The target was the tRNA threonylcarbamoyladenosine biosynthesis protein TsaE from the Patescibacteria group.

Target sequence: MEFITKSASETKSLGEKIAVDLAISHQPLVIALTGNLGSGKTTFVQGFAKGLGLKARIISPTFILMRKYGENFYHVDLYRLEGNIESEVRNLGIEDIWKDPKNIVVIEWAEKIKKMIPKSAQWIKFENLGKDERKITINH

Starting nanobody, numbered sequentially: QVQLQESGGGLVQAGGSLRLSCAVSGITFSERNMYWYRQAPGKQRELVAIIDDDGGAIYADSAKGRFTISRDNTKNTVYLQMDNLKPEDTAVYYCNALEDRRQYWGQGTQVTVSS

The two are predicted to dock like this:
Amino acid sequence: MEFITKSASETKSLGEKIAVDLAISHQPLVIALTGNLGSGKTTFVQGFAKGLGLKARIISPTFILMRKYGENFYHVDLYRLEGNIESEVRNLGIEDIWKDPKNIVVIEWAEKIKKMIPKSAQWIKFENLGKDERKITINH
Amino acid sequence: QVQLQESGGGLVQAGGSLRLSCAVSGITFSERNMYWYRQAPGKQRELVAIIDDDGGAIYADSAKGRFTISRDNTKNTVYLQMDNLKPEDTAVYYCNALEDRRQYWGQGTQVTVSS
Repeated sequence: MEFITKSASETKSLGEKIAVDLAISHQPLVIALTGNLGSGKTTFVQGFAKGLGLKARIISPTFILMRKYGENFYHVDLYRLEGNIESEVRNLGIEDIWKDPKNIVVIEWAEKIKKMIPKSAQWIKFENLGKDERKITINH
Repeated sequence: QVQLQESGGGLVQAGGSLRLSCAVSGITFSERNMYWYRQAPGKQRELVAIIDDDGGAIYADSAKGRFTISRDNTKNTVYLQMDNLKPEDTAVYYCNALEDRRQYWGQGTQVTVSS
């Protein structure tokens, strides 16, 4: 399913709705995001976190790789990982985190660890169409 | 209490048009995003369109170019203009709102598109 958004506000609104729908359906705990820099991934995560009821300001964890918000929400950004990516990801302990059904894990640049990602994960692709337009594809 | 009431469904021939309406009460309508979903027989309910509180509109690919979501904050009403209807658009259409992380649904309005 594809959506075209024309502003950051629209991208946030889509993220919020997806979070509420997933929370109600008890659907996958791993949300795998793909797309280039500036394609709307972090903006989507801000809306997603709002849909979960999180009050905290969501800031991309690009330099620290992972941030926890509230009891059970984890925001991961693999942008900076190069070389032995699997070893670095295992050192984060993320596999134990997403195995716990209480946790919700959103991963930016998830294609870097595609083979490690659970098959039940929800994949969302982001494409920059120019200006403020983004194409967001849910279910990969 | 939050209440959503859809109207405007019916039987239409392929290529025709319908305008759905959803009257909303029990929330601060002007501050809320509004949603249209549909459910075809034997299928899962799917998101069709979103309109945010600023009037920004988001469409699923199946609705792109044929459907237009709009709102009238003075009437607490959201609309779905459906043009160039196809038999695959046959479904029950639901209006949806969020309040305090809780979803509210209307009873739905049937749209039937004959070939």

All structures and binding outcomes here were predicted by a model, not measured.

Predicted binding by the Ile58Lys and Arg101Tyr variant trailed far behind that of its parent, the starting design. In the parent, Ile58 in CDR2 lay against the target's Phe3, Thr5 and Glu10, while Arg101 in CDR3 rested on the target's Gly53. The variant could not be placed reliably. Putting a charge into a partly nonpolar contact may have hurt, but neither mutation was tested alone.

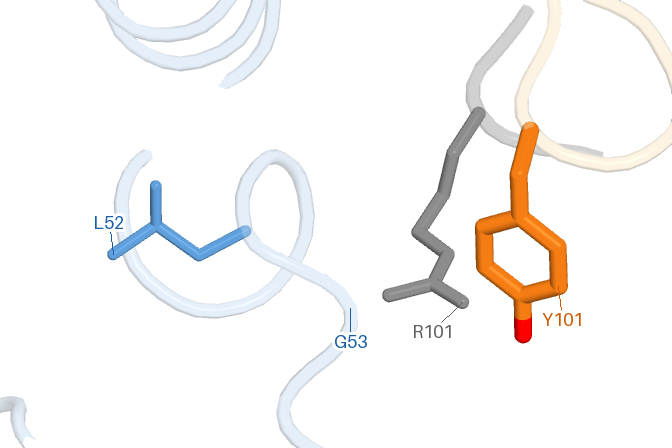
Arg101Tyr is overlaid on the parent's pose near target Leu52 and Gly53, with the old side chain gray, the new one orange and target residues blue. Only one of the repeated predictions is pictured each time, with dashes for its possible hydrogen bonds; only those that persist from model to model count as bonds in the text.

The binder next received Asp52Tyr and Asp54Met, and predicted binding declined steeply. Both sites lay in CDR2, where Asp52 had hydrogen-bonded to the target's Ser9 and Asp54 had only grazed it. No convincing complex emerged, perhaps because the larger side chains fitted poorly beside the target's helix.

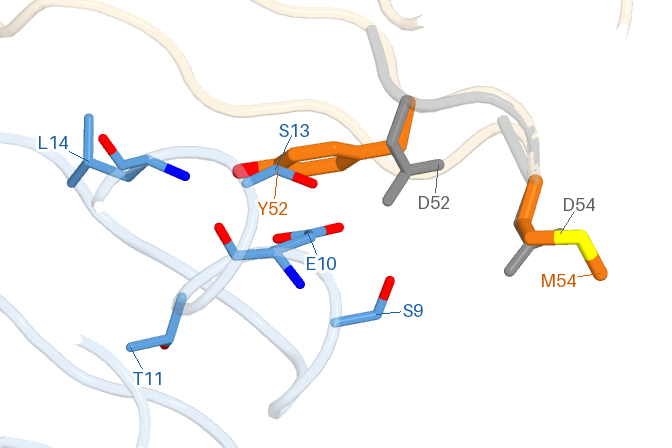
Asp52Tyr and Asp54Met are overlaid on the parent's pose near target Ser9, Glu10 and Ser13.

In the model, Ile58Ala with Tyr59Val left the binder much worse at binding. Alanine removed most of the side chain that had met the target's Phe3, Thr5 and Glu10, whereas its CDR2 neighbor Tyr59 had only brushed target residues Glu2 to Ile4. Lost packing was a plausible cause, although the pose was uncertain and Tyr59 might have supported the nanobody's fold.

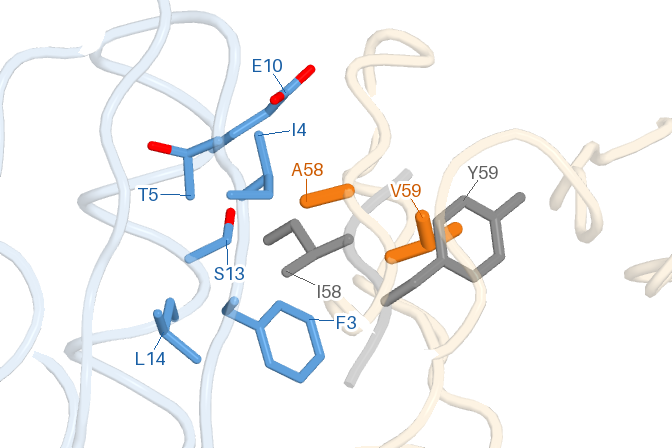
Ile58Ala and Tyr59Val are shown with target Phe3, Ile4, Thr5 and Glu10.

Given Thr28Ile, the model expected improved binding, and this variant became the parent. Neither threonine nor isoleucine at this CDR1 position kept steady contact with the target, so the contacts did not explain the gain.

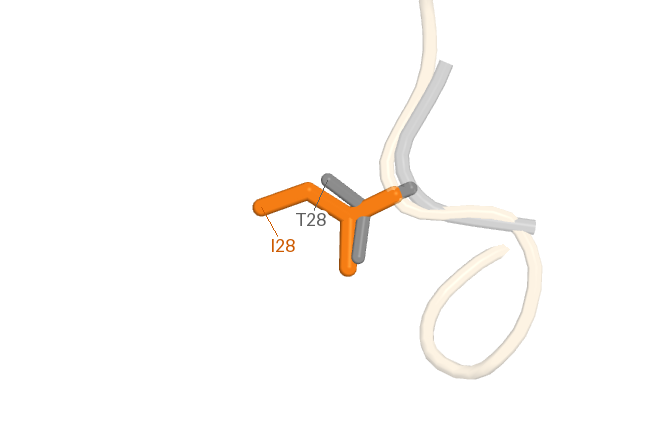
Thr28Ile is shown with no target residue close enough to draw.

The predicted outcome of Gly56Tyr with Gln103Asp was a large loss of binding. Gly56 in CDR2 had scarcely reached the target's Glu10, but Gln103 in CDR3 had hydrogen-bonded to target Lys17 and Asp21 and leaned on Val20. No dependable pose was found. The new aspartate might have repelled Asp21, or the tyrosine might have crowded CDR2.

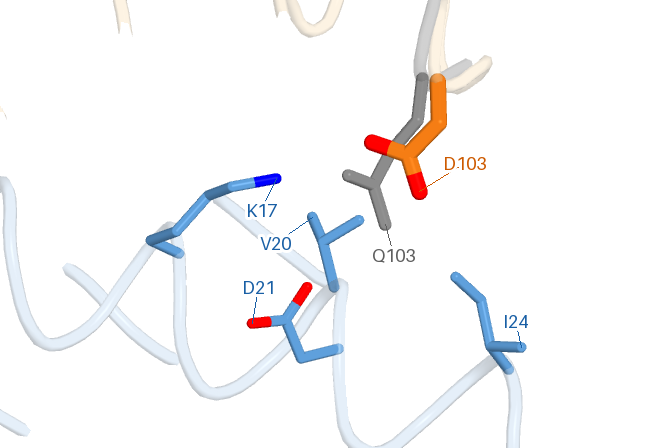
Gln103Asp is overlaid on the parent's pose near target Lys17, Val20 and Asp21.

Modelled binding by the Gln103Trp variant fell far short of the parent's, and its placement was unresolved. Glutamine's slender amide could both accept a hydrogen bond from the target's Lys17 and donate one to its Asp21. Tryptophan offered no equivalent acceptor and was probably too bulky for the site.

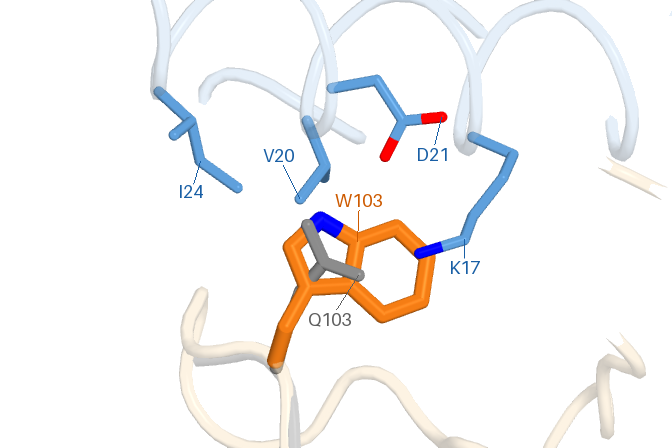
Gln103Trp is overlaid on the parent's pose beside target Lys17, Val20, Asp21 and Ile24.

Tyr35Ser and Ile58Val were introduced together, and computed binding dropped sharply. Tyr35 in CDR1 had lain against the target's Lys17, and Ile58 against its Phe3, Thr5 and Glu10. Both replacements were smaller and could have loosened the packing, but without a trustworthy pose or single mutants their effects were inseparable.

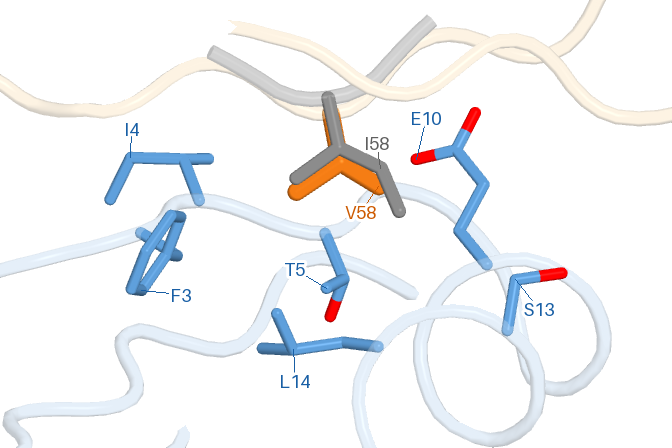
Ile58Val is shown with target Phe3, Thr5 and Glu10.

In the model, Gly56Ser with Arg101His appeared to make a better binder, and both were carried forward. Serine supplied a hydrogen bond to the target's Glu10, which glycine had only skimmed. Histidine kept arginine's contact with target Gly53 and added a hydrogen bond to the backbone of target Lys50. Elsewhere, the binder's Asp52 gained a bond to target Ser13 as Asn33 lost one, and Ile58 lost contact with target Thr5. Either mutation could have driven the gain.

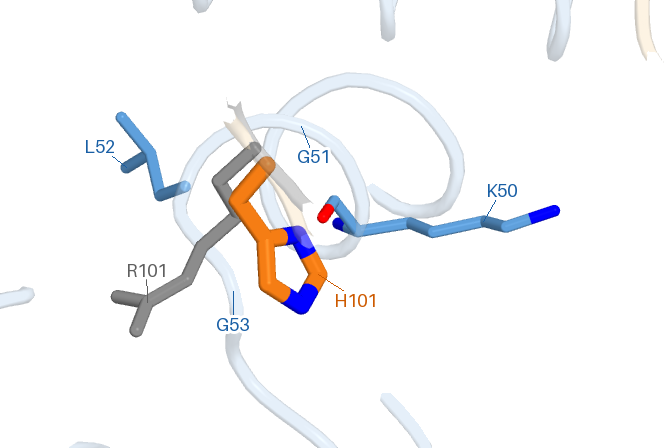
Arg101His is shown with target Lys50, Gly51, Leu52 and Gly53.

Given Glu31Thr and Gln103Asn, the model expected greatly diminished binding. Position 31 in CDR1 had no lasting target contact before or after. Asn103 kept the hydrogen bonds to target Lys17 and Asp21 but, being one methylene shorter, no longer met Val20. That small difference did not readily explain so large a loss.

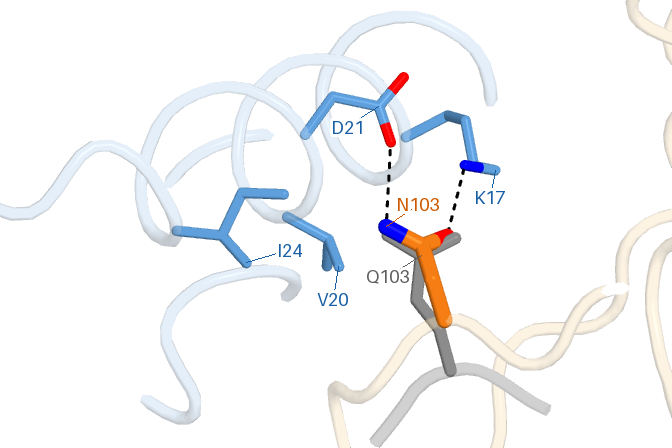
Gln103Asn is shown with target Lys17, Val20 and Asp21.

Ile50Val with Ala57Asn brought a large predicted loss of binding. In the parent's CDR2, Ile50 had made a hydrophobic contact with target Leu14, and Ala57 a backbone hydrogen bond to target Lys6. The variant had no clear binding position. Valine may have fallen short of Leu14, or asparagine may have altered the local backbone.

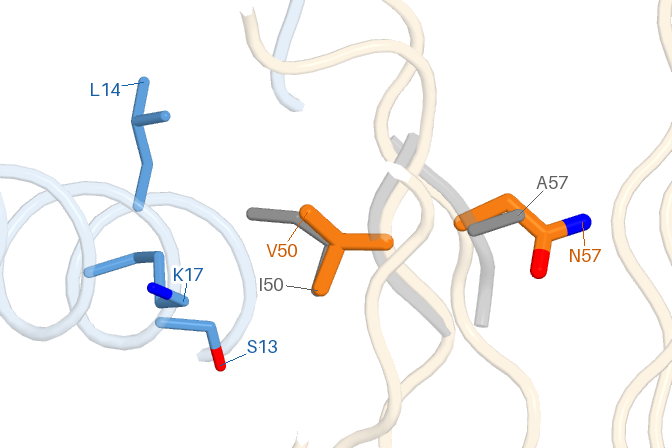
Ile50Val and Ala57Asn are overlaid on the parent's pose near target Ser13, Leu14 and Lys17.

Predicted binding by the Tyr35Asp and Ile58Lys variant was far below the parent's. Tyr35 had rested on target Lys17, and Ile58 on target Phe3 and Glu10. Although the new charges looked complementary to Lys17 and Glu10, no credible complex formed, suggesting that charge pairing could not replace the original packing.

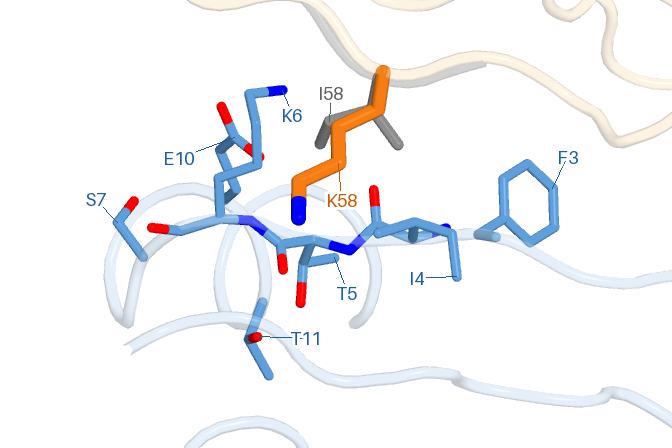
Ile58Lys is overlaid on the parent's pose near target Phe3, Thr5 and Glu10.

The binder was then given Tyr35Phe and Ala57Val, and expected binding declined severely. Phenylalanine retained the ring that had met target Lys17, and valine retained the backbone that had bonded to target Lys6. The parent's contacts therefore offered no obvious explanation, and the variant's were too uncertain to read. The missing hydroxyl or the added branching could have mattered.

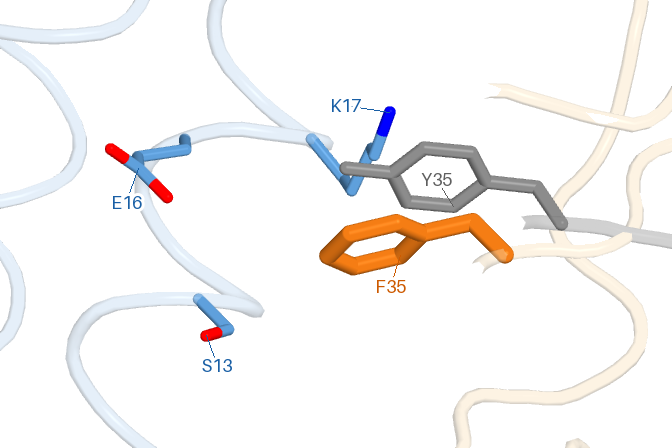
Tyr35Phe is shown with target Ser13, Glu16 and Lys17.

In the model, Gln103Asn alone left the binder worse at binding. Asparagine held on to target Lys17 but lost the hydrogen bond to Asp21 and the contact with Val20. Since the amide chemistry was unchanged, shorter reach seemed the likely handicap in this parent.

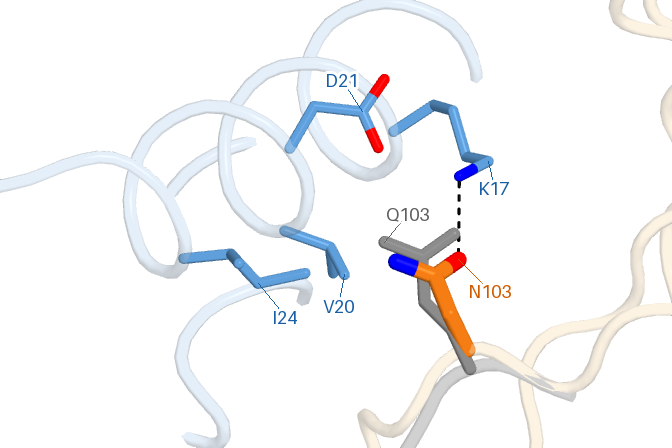
Gln103Asn is shown beside target Lys17, Val20, Asp21 and Ile24.

Given Met34Leu and Asp52Leu, the model expected improved binding, and both entered the parent. Position 34 in CDR1 made no steady target contact with either side chain. Position 52 traded a hydrogen bond to target Ser13 for packing along Ser9, Glu10 and Ser13, while the binder's Asn33 regained its bond to Ser13. Leucine may have suited this helix by covering it without placing a negative charge near Glu10, although a contribution from Leu34 could not be excluded.

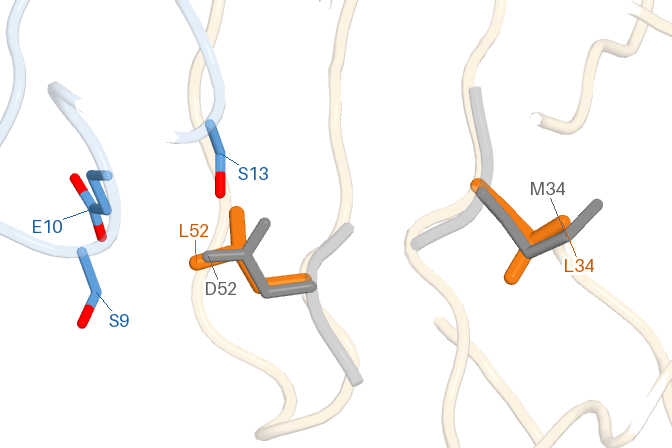
Asp52Leu and Met34Leu are shown with target Ser9, Glu10 and Ser13.

The outcome of Glu31Thr with Gln103Asn on this new parent was a loss of predicted binding. Position 31 again made no stable contact. Asn103 bonded to target Lys17 and Asp21 but missed Val20, and the binder's framework Tyr37 stopped packing against Asp21. Looser packing along this helix may have contributed.

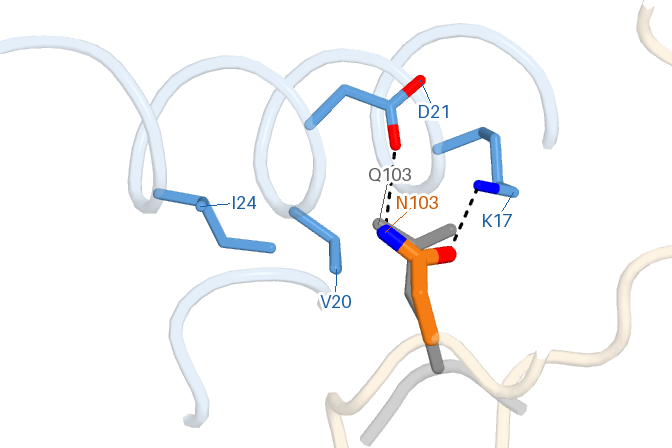
Gln103Asn is shown near target Lys17, Val20 and Asp21.

Computed binding by the Asn33Asp and Gln103Asn variant resembled that of the parent, which was retained. Asp33 in CDR1 preserved the hydrogen bond to target Ser13 but sat near the like-charged target Glu16. Asn103 kept its bonds to target Lys17 and Asp21 and again missed Val20, so losing that contact was not always costly. The contacts did not reveal why it was tolerated here.

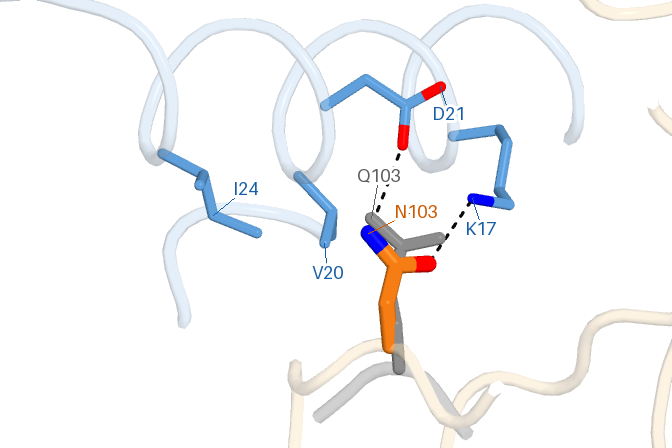
Gln103Asn is shown alongside target Lys17, Val20, Asp21 and Ile24.

Asn33Asp was then made alone, with no real change in predicted binding, and was not kept. Both side chains hydrogen-bonded to target Ser13, and any repulsion between aspartate and target Glu16 was apparently small or offset.

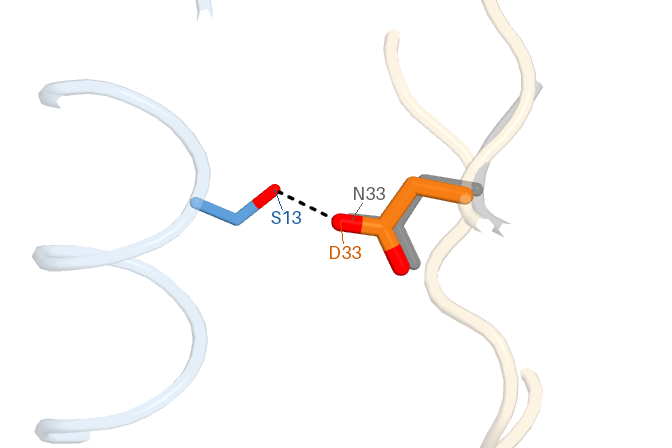
Asn33Asp is shown with target Ser13.

In the model, Ile58Arg left the binder far worse at binding, with no reliable pose. This single mutation isolated the position that had packed against target Phe3, Thr5 and Glu10. A long, charged side chain probably could not reproduce isoleucine's compact nonpolar fit, even with Glu10 available as a partner.

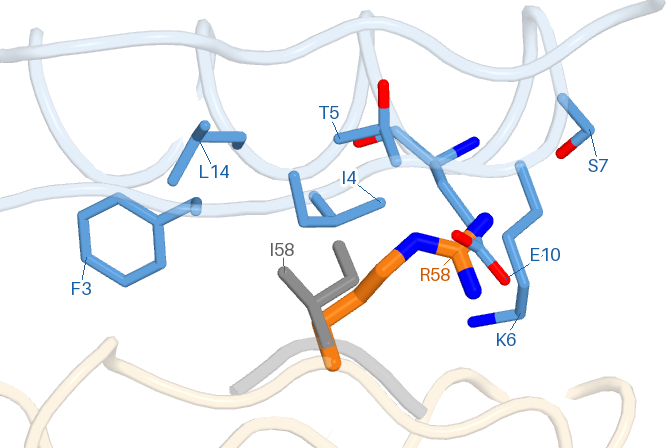
Ile58Arg is overlaid on the parent's pose near target Phe3, Thr5 and Glu10.

The best design carried Thr28Ile, Met34Leu, Asp52Leu, Gly56Ser and Arg101His. It was predicted to bind far better than the starting nanobody, through a confidently modelled interface.

Final sequence: QVQLQESGGGLVQAGGSLRLSCAVSGIIFSERNLYWYRQAPGKQRELVAIILDDGSAIYADSAKGRFTISRDNTKNTVYLQMDNLKPEDTAVYYCNALEDHRQYWGQGTQVTVSS

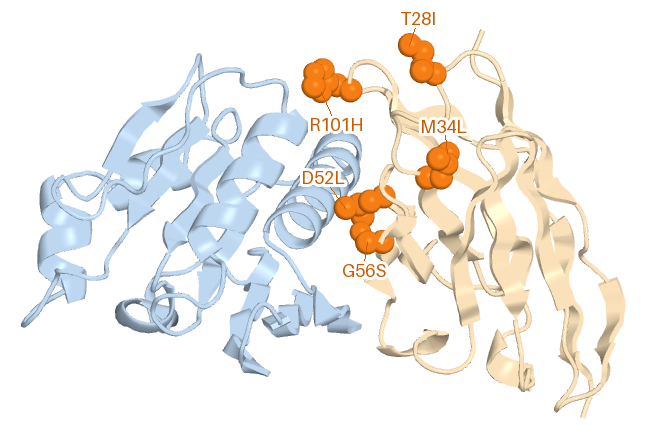
The final complex is shown with the target pale blue, the binder pale orange and side chains that differ from the start as orange spheres.

The predictions favored a binder that covered the target's N-terminal strand and the following helix with well-fitted packing. Binder Ile58, Leu47 and Ala60 met target Phe3, Ile50 met Leu14, and Tyr35 and Leu98 lay against Lys17. Hydrogen bonds completed the interface: binder Asp61 paired with the backbone of target Glu2, Ala57 bonded through backbone to Lys6, Tyr37 and Gln103 engaged both Lys17 and Asp21, and Asn96 also engaged Lys17.

Gains came with leucine at binder position 52, a small hydrogen-bond donor at 56 and histidine at 101, each only as part of a pair, and with Ile28 for no evident reason. Position 33 accepted asparagine or aspartate, while glutamine was the safest choice at 103.

The predictions argued most directly against arginine at 58 and tryptophan at 103. Paired mutations also warned against smaller residues or lysine at 58, tyrosine at 52 or 56, aspartate at 103, and replacing Tyr35, Ile50 or Ala57, though none of these could be blamed individually.